The target is the valyl-tRNA synthetase tRNA-binding arm domain-containing protein from Myxococcota.

Target sequence: MNTETIKADVEKNIEKLAGLRDEVKVKLHLASLDAKQEWDDKIAPHVVNAEAAAKEITDASRAKLQEAIQKVEAFLGKLRD

Starting nanobody, numbered sequentially along the chain: QVQLQESGGGLVQAGGSLRLSCAASGYAVSDLGTGWYRQAPGKEREFVAAIRRDGSLDYADSVKGRFTISRDNAKNTVYLQMNSLKPEDTAVYYCAALARGRGGQLYWGQGTQVTVSS

Co-folded model of the target and the binder:
Amino acid sequence: MNTETIKADVEKNIEKLAGLRDEVKVKLHLASLDAKQEWDDKIAPHVVNAEAAAKEITDASRAKLQEAIQKVEAFLGKLRD
Amino acid sequence: QVQLQESGGGLVQAGGSLRLSCAASGYAVSDLGTGWYRQAPGKEREFVAAIRRDGSLDYADSVKGRFTISRDNAKNTVYLQMNSLKPEDTAVYYCAALARGRGGQLYWGQGTQVTVSS
């Protein structure tokens, strides 16, 4: 895998995370106050950290993006509760 | 499964009032978080107001003190009372609802146009 392929993968995941964050932003206005607090306390810091780390394309920033995406997807799944 | 139908939009002069309605079907409105969003041409859709299942309210800063959201469970309808309207309030207004136990699904109405003339 060359540098351009790694860069493309990171850029794709940045866009995916931004889309997921936008979905959460809409839903949190309608969700419970407990759900909003959970997002602010437990999920949002991971998103901020992953987006900051992704300014450098490394294996570490790639892993942080994947972890943040997984946490946001799990949080969105919990809104079913 | 949840269907939302907006009504009450129209043309009004600045300083005037409108009441928007969002009639829900397929789910009791008391079990929904329901809100209003708006989109003006060339702009991103923005949040306006919400009433959550527990009755707690949320408003965008730009509409606080002018707009009031309310819920009528007997009519299965959520209202947005819009007072002191400004040209900046011109947009298509969308009702949105979040249903507990439906995969966290966000449901949208088709929108109703509000036009505020100076």

Every structure and effect described here comes from a prediction model and its scoring of the interface, and none has been confirmed by experiment.

## Positions 50 and 98

The binder's A50, in CDR2, rests against target H29, and L98, in CDR3, against K27, L30 and A31. What does A50W/L98Y do?

It is predicted to be harmful. The model cannot place this variant with confidence. Two aromatic rings may be too bulky here, though either could be responsible.

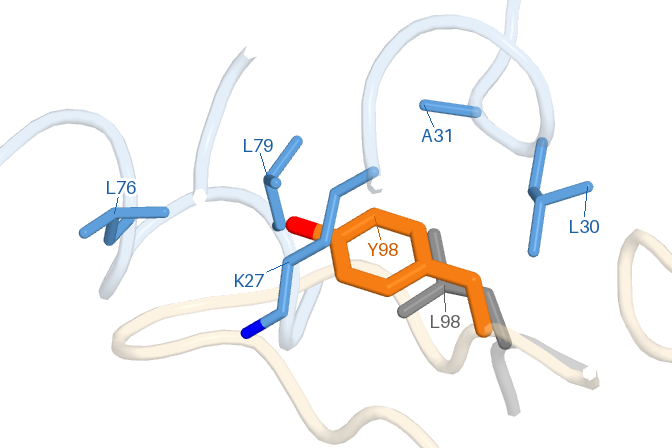
L98Y near target K27, L30 and A31, with the old side chain gray, the new one orange and target residues blue. The close-ups each come from a single predicted structure, whose polar contacts are dashed; the text follows the consensus of the predictions, so the two can differ.

## Positions 101 and 106

In CDR3, G101 makes a backbone hydrogen bond with target R80, while L106 lies against V26 and K27. How does G101K/L106Y compare with the start?

The variant is inferior by the score and has no reliable binding position. Lysine's charge near R80 or the larger ring at 106 could be the trouble.

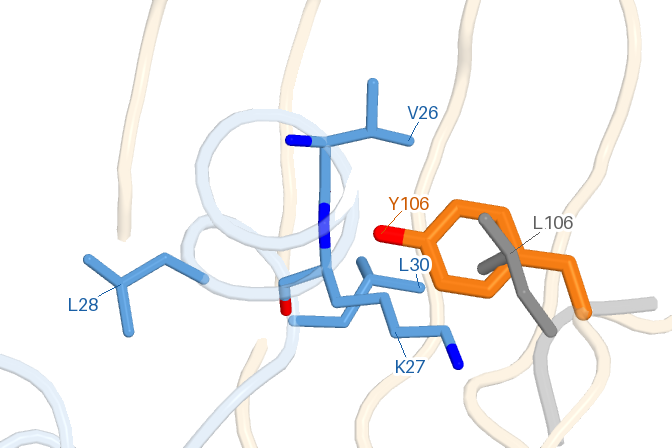
L106Y near target V26, K27 and L30.

## Positions 52, 56 and 104

R52, in CDR2, hydrogen-bonds to the target backbone at H29 and A31 and touches L30, A31 and S32. Nearby S56 meets target L33, and CDR3's G104 bonds through its backbone to K27. What follows from R52E/S56G/G104S?

The prediction is that it does harm, and no dependable complex emerges. Losing arginine's hydrogen bonds is a plausible cause, but three swaps share the result.

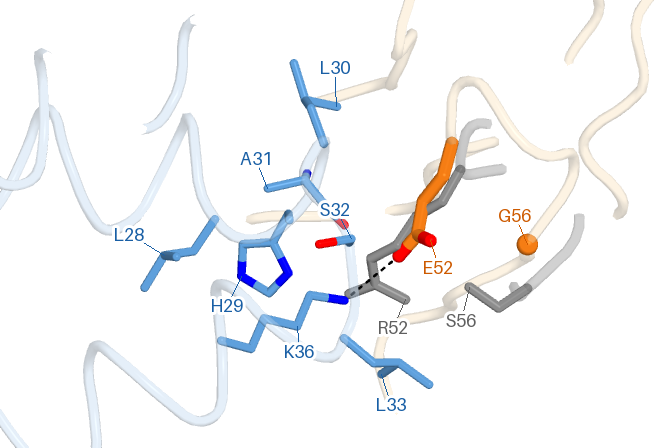
R52E and S56G beside the target stretch from L28 to L33.

## Positions 58, 101 and 103

CDR2's D58 hydrogen-bonds to target H29. G101 has its backbone bond with target R80, which G103 only grazes. Where does D58E/G101D/G103L lead?

This variant is superior by the score and becomes the best design so far. E58 keeps the bond to H29, D101 hydrogen-bonds to both the side chain and backbone of target S32, and L103 brushes L76 and G77. The binder's R102 gains a salt bridge with target E38 and contact with F75, while R52 loses its packing on L30, A31 and S32. The new polar anchor may be what helps, although no swap is tested alone.

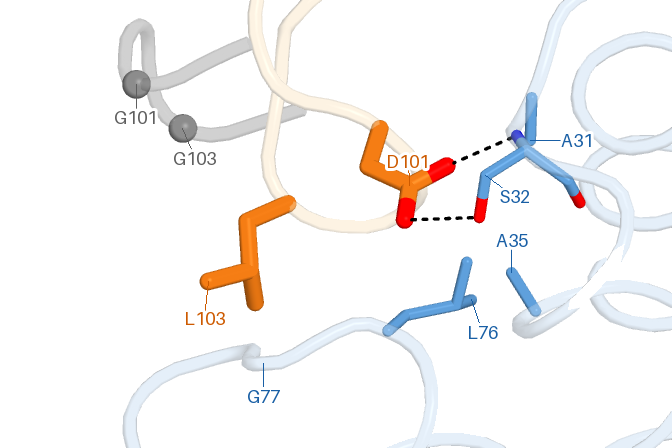
G101D and G103L with target A31, S32, A35, L76 and G77.

## Position 33

The binder's G33, in CDR1, only just reaches target L30. What does the added methyl group of G33A do?

It is predicted to be very harmful. A33 does pack against L30, but R52 loses a bond to the target's L28 backbone, L98 leaves A31, and R102 leaves F75. Even a methyl group seems enough to disturb how the neighboring loops sit.

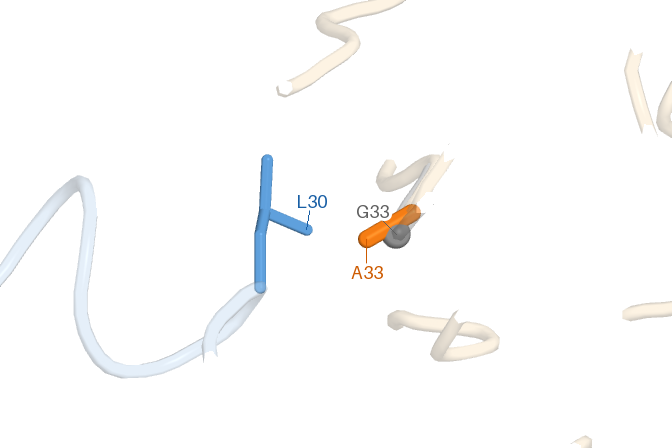
G33A beside target L30.

## Position 52

In the best design so far, R52 bonds to the target backbone at L28, H29 and A31 and lies against L33. How does the hydrophobic swap R52L fare?

By the score it is far inferior, and the binder finds no convincing placement. Leucine could suit L33, but its side chain cannot donate hydrogen bonds, which probably matters beside exposed backbone.

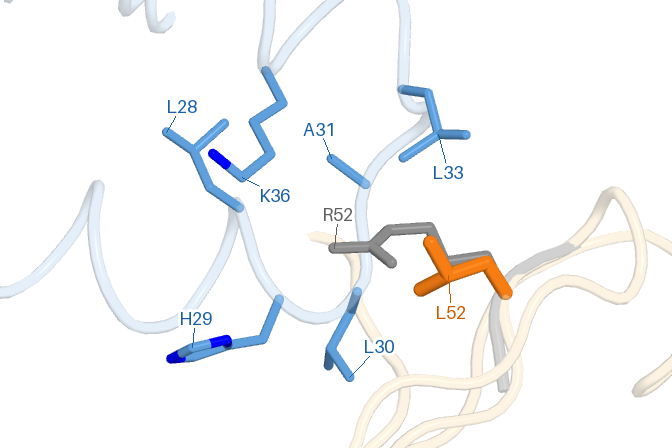
R52L near target L28, H29, A31 and L33.

## Positions 96 and 101

A96, at the base of CDR3, lightly touches target L30, and D101 hydrogen-bonds to S32. What happens with A96K/D101L?

Severe harm is predicted, with no trustworthy complex to inspect. Leucine cannot reproduce aspartate's side-chain bonds, and lysine brings a charge toward a hydrophobic residue. Either might be enough.

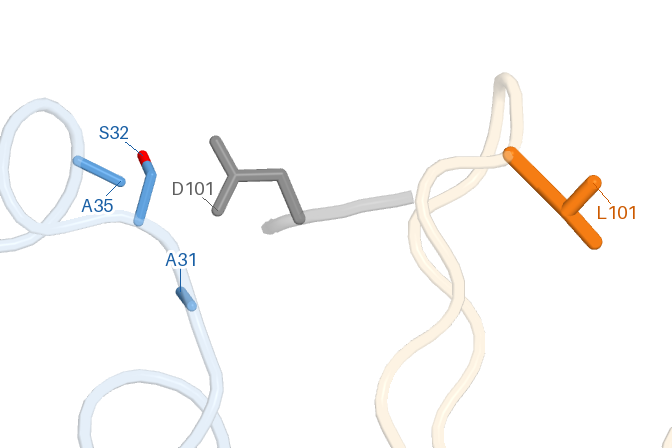
D101L near target A31, S32 and A35.

## Positions 33 and 50

G33 makes slight contact with target L30, and A50 with H29 and L30. What comes of enlarging both with G33F/A50T?

The variant is far inferior by the score, and its placement is uncertain. Since alanine at 33 is already costly, phenylalanine is the likelier culprit. Threonine's own effect stays unknown.

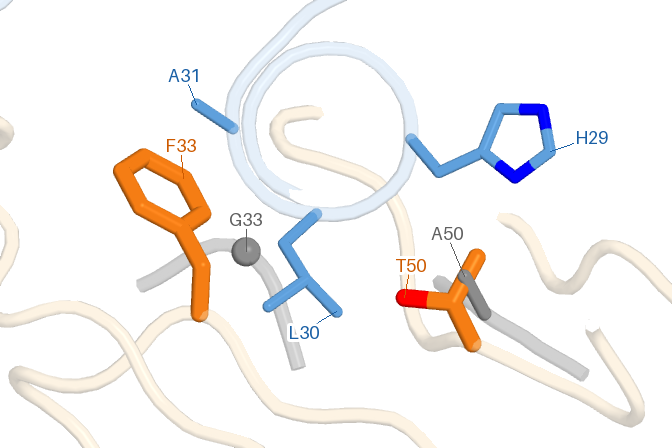
G33F and A50T near target H29, L30 and A31.

## Positions 99 and 104

In CDR3, A99 has no lasting contact with the target, and G104 bonds through its backbone to target K27. What should we expect of A99R/G104A?

The pair is predicted to be helpful and is carried forward. R99 also stays clear of the target, while A104 makes a backbone-to-backbone bond with target L76. The binder's R100 gains a salt bridge with D81, although R102 lets go of E38 and F75, and L98 of K27. Alanine is less flexible than glycine and may steady the loop, but R99 could contribute indirectly.

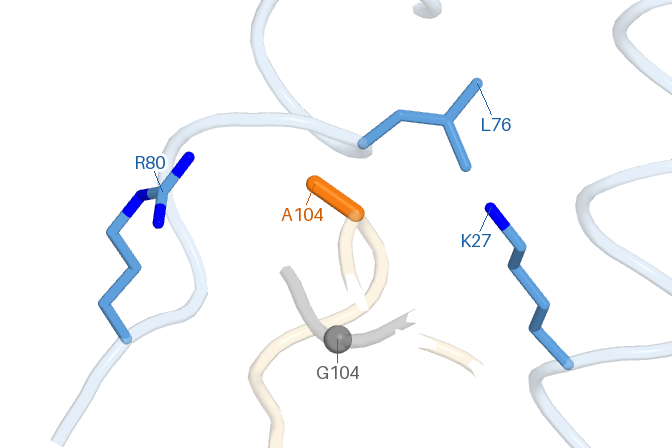
G104A with target K27, L76 and R80.

## Position 105

Q105, also in CDR3, holds no steady contact with the target. Does Q105T make a difference?

It does: the variant is superior by the score and is now the best design so far. T105 merely skims target K27. Its neighbor A104 gains a backbone bond to K27, while R100 loses its salt bridge with D81. Branched threonine perhaps helps by shaping the loop, since its own contact explains little.

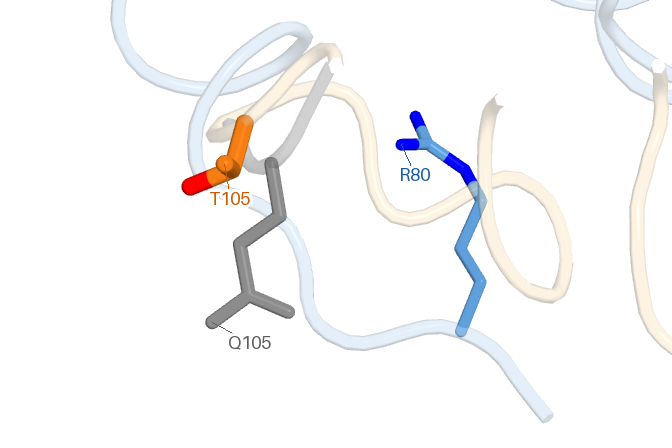
Q105T with target R80.

## Position 52 and histidine

R52 now bonds to the backbone of target A31 and packs against L33, with the like charge of K36 close by. What about R52H, which is shorter and mostly neutral?

A large harmful effect is predicted. H52 bonds to the target's H29 backbone and touches L30, A31 and L33, so it has plenty of contacts. Yet the binder's D101 loses its hold on S32. Arginine may support an arrangement of the loops that histidine cannot.

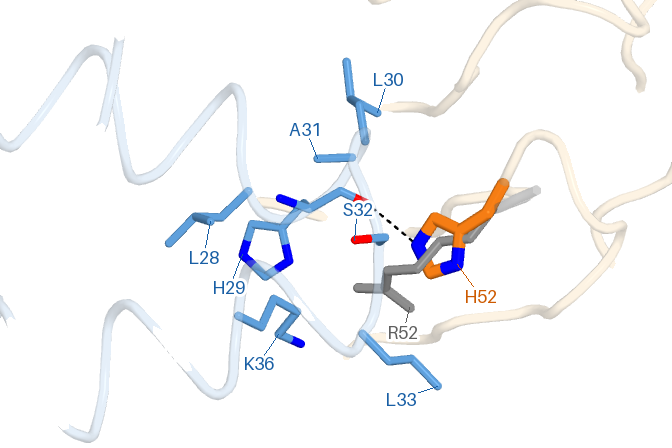
R52H among target H29, L30, A31, L33 and K36.

## Position 102

R102, in CDR3, lies against target L79, bonds to the R80 backbone and forms a salt bridge with D81. What is the effect of R102G?

The score ranks it as far inferior. G102 hardly reaches L79 and R80, the salt bridge is gone, and D101 again detaches from S32. A few new contacts elsewhere do not compensate. Arginine's length and charge appear to fasten this loop to the target's C-terminal end.

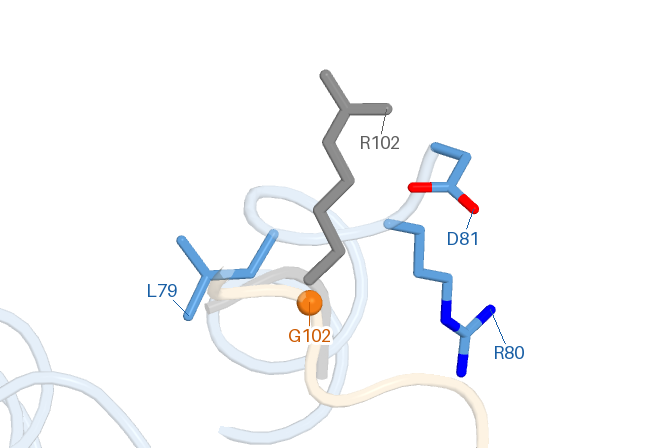
R102G beside target L79, R80 and D81.

## Positions 100, 103 and 105

R100 rests on target D81, and T105 skims K27. L103 now packs against target K27, F75 and L76, with a backbone bond to K27. How does R100L/L103G/T105N turn out?

Together the swaps are predicted to be very harmful. L100 makes only glancing contacts, N105 makes none that last, and G103 is left with a backbone bond to target R80. D101's bonds to S32 also vanish. Losing leucine's hydrophobic packing is a likely cause, though it is not isolated.

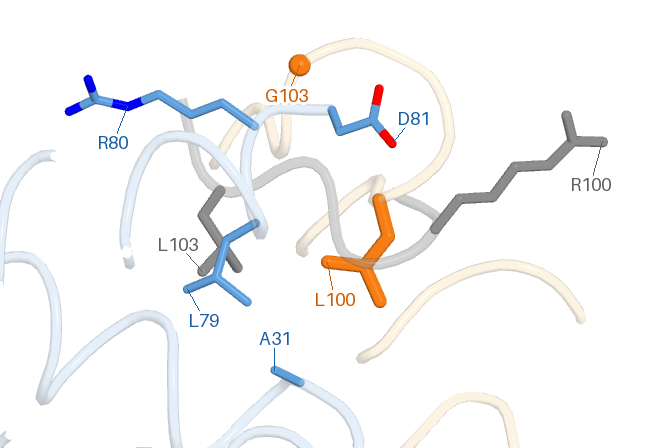
R100L and L103G near target A31, L79, R80 and D81.

## Position 52 and aspartate

R52, with its bond to target A31 and contact with L33, sits near the positive K36. What if R52D reverses its charge?

The result is inferior by the score. D52 only brushes target L30 through L33. The binder's E58 gains a salt bridge with K36, but D101 and R102 lose their hydrogen bonds to R80. Relieving the repulsion apparently does not repay the loss of arginine's reach and hydrogen bonding.

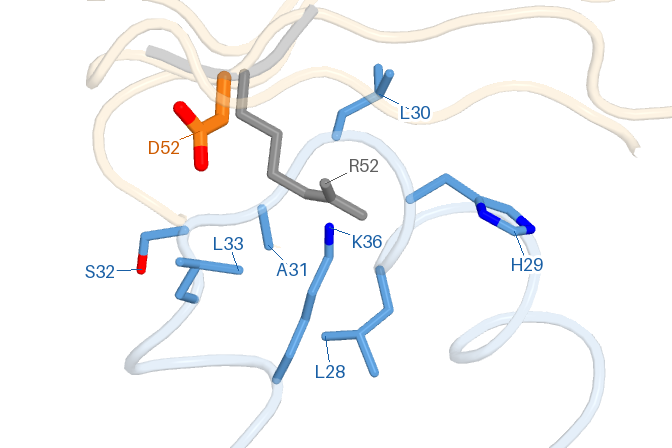
R52D near target L30 through L33 and K36.

## Position 56

The binder's S56 makes only faint contact with target L33. What does a hydrophobic ring do there, in S56F?

The swap is predicted to be harmful. F56 packs against L33, and R52 gains contact with target H29, including a bond to its backbone. These added contacts do not explain the decline.

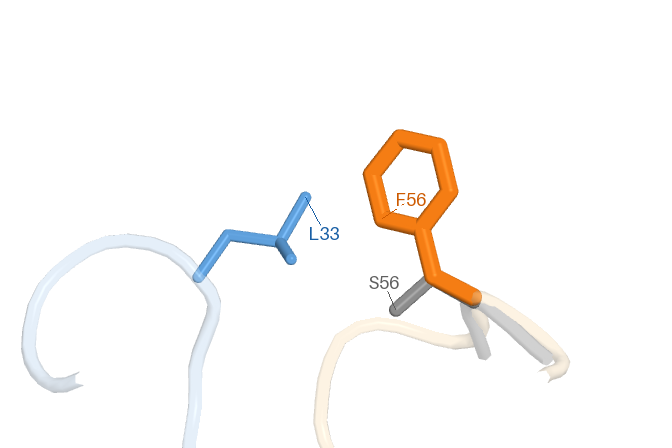
S56F beside target L33.

## Positions 52 and 103

R52 holds target A31 and L33, while L103 sits against K27, F75 and L76. How does R52Y/L103G compare with the best design so far?

It is far inferior by the score, and the model settles on no clear binding position. Two well-connected side chains are replaced at once, so the cost cannot be divided between them.

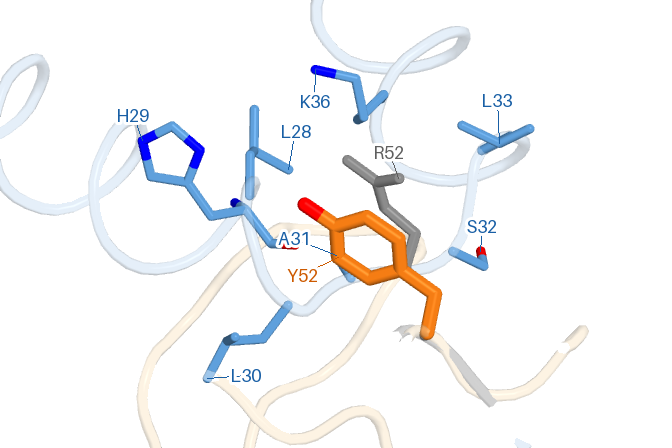
R52Y near target A31, L33 and K36.

## Positions 98, 100 and 106

L98 packs against target L30 and A31, R100 against D81, and L106 against K27. What do the conservative swaps L98I/R100K/L106M bring?

They are predicted to be harmful as a set. I98 keeps the same partners and M106 reaches target V26, K27 and L30, but K100 loses steady contact. D101 and R102 also give up their hydrogen bonds to R80. A looser grip on the target's C-terminal end may outweigh the added packing.

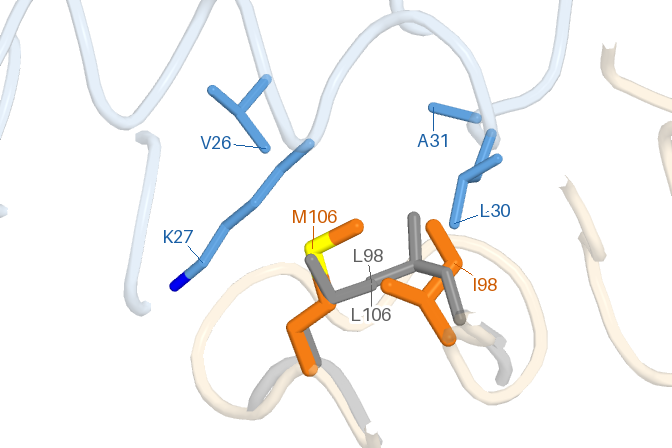
L98I and L106M with target V26, K27, L30 and A31.

## Positions 52, 98 and 103

R52 engages target A31 and L33, L98 covers L30 and A31, and L103 meets K27, F75 and L76. What does R52Y/L98A/L103I give?

By the score this variant is much inferior, and no reliable complex is predicted. It removes arginine, shrinks one hydrophobic side chain and reshapes another, and any of these could contribute.

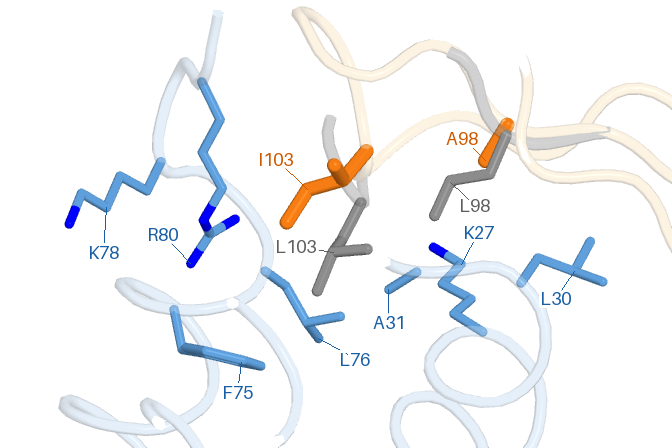
L98A and L103I near target K27, L30, A31, F75 and L76.

## What the predictions favor

The best design overall carries D58E/A99R/G101D/G103L/G104A/Q105T. It is far superior to the start by the score, and its interface is predicted with confidence.

Final sequence: QVQLQESGGGLVQAGGSLRLSCAASGYAVSDLGTGWYRQAPGKEREFVAAIRRDGSLEYADSVKGRFTISRDNAKNTVYLQMNSLKPEDTAVYYCAALRRDRLATLYWGQGTQVTVSS

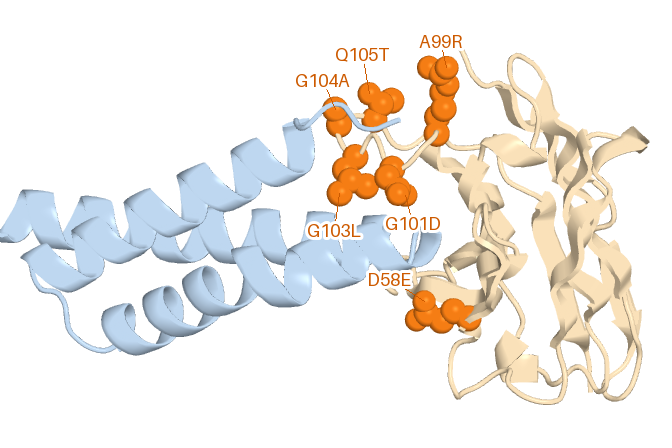
The final complex, with the target pale blue, the binder pale orange and the side chains that differ from the start as orange spheres.

The predictions favor a binder that holds two stretches of the target together, V26 to A35 and F75 to D81, with CDR3 bridging them. Aspartate at 101 bonds to target S32, and arginine at 102 pairs with D81. Leucine at 103 packs against K27, F75 and L76, while alanine at 104 bonds through its backbone to K27 and L76, with threonine preferred over glutamine next door.

Along the first stretch, arginine at 52 outperforms every replacement tried, despite the nearby target K36. Glutamate at 58 supplies a hydrogen bond to H29, leucines at 98 and 106 cover L30, A31 and K27, and framework Y37 and F47 meet V26, L30 and H29. The single swaps give the firmest evidence, supporting G33, R52, S56, R102 and T105.

The predictions argue against adding bulk at binder positions 33 and 56, replacing R52 or R102, and, less certainly, placing larger aromatic residues at 50, 98 or 106. Extra packing does not rescue variants that loosen CDR3's hydrogen bonds to target S32 or R80.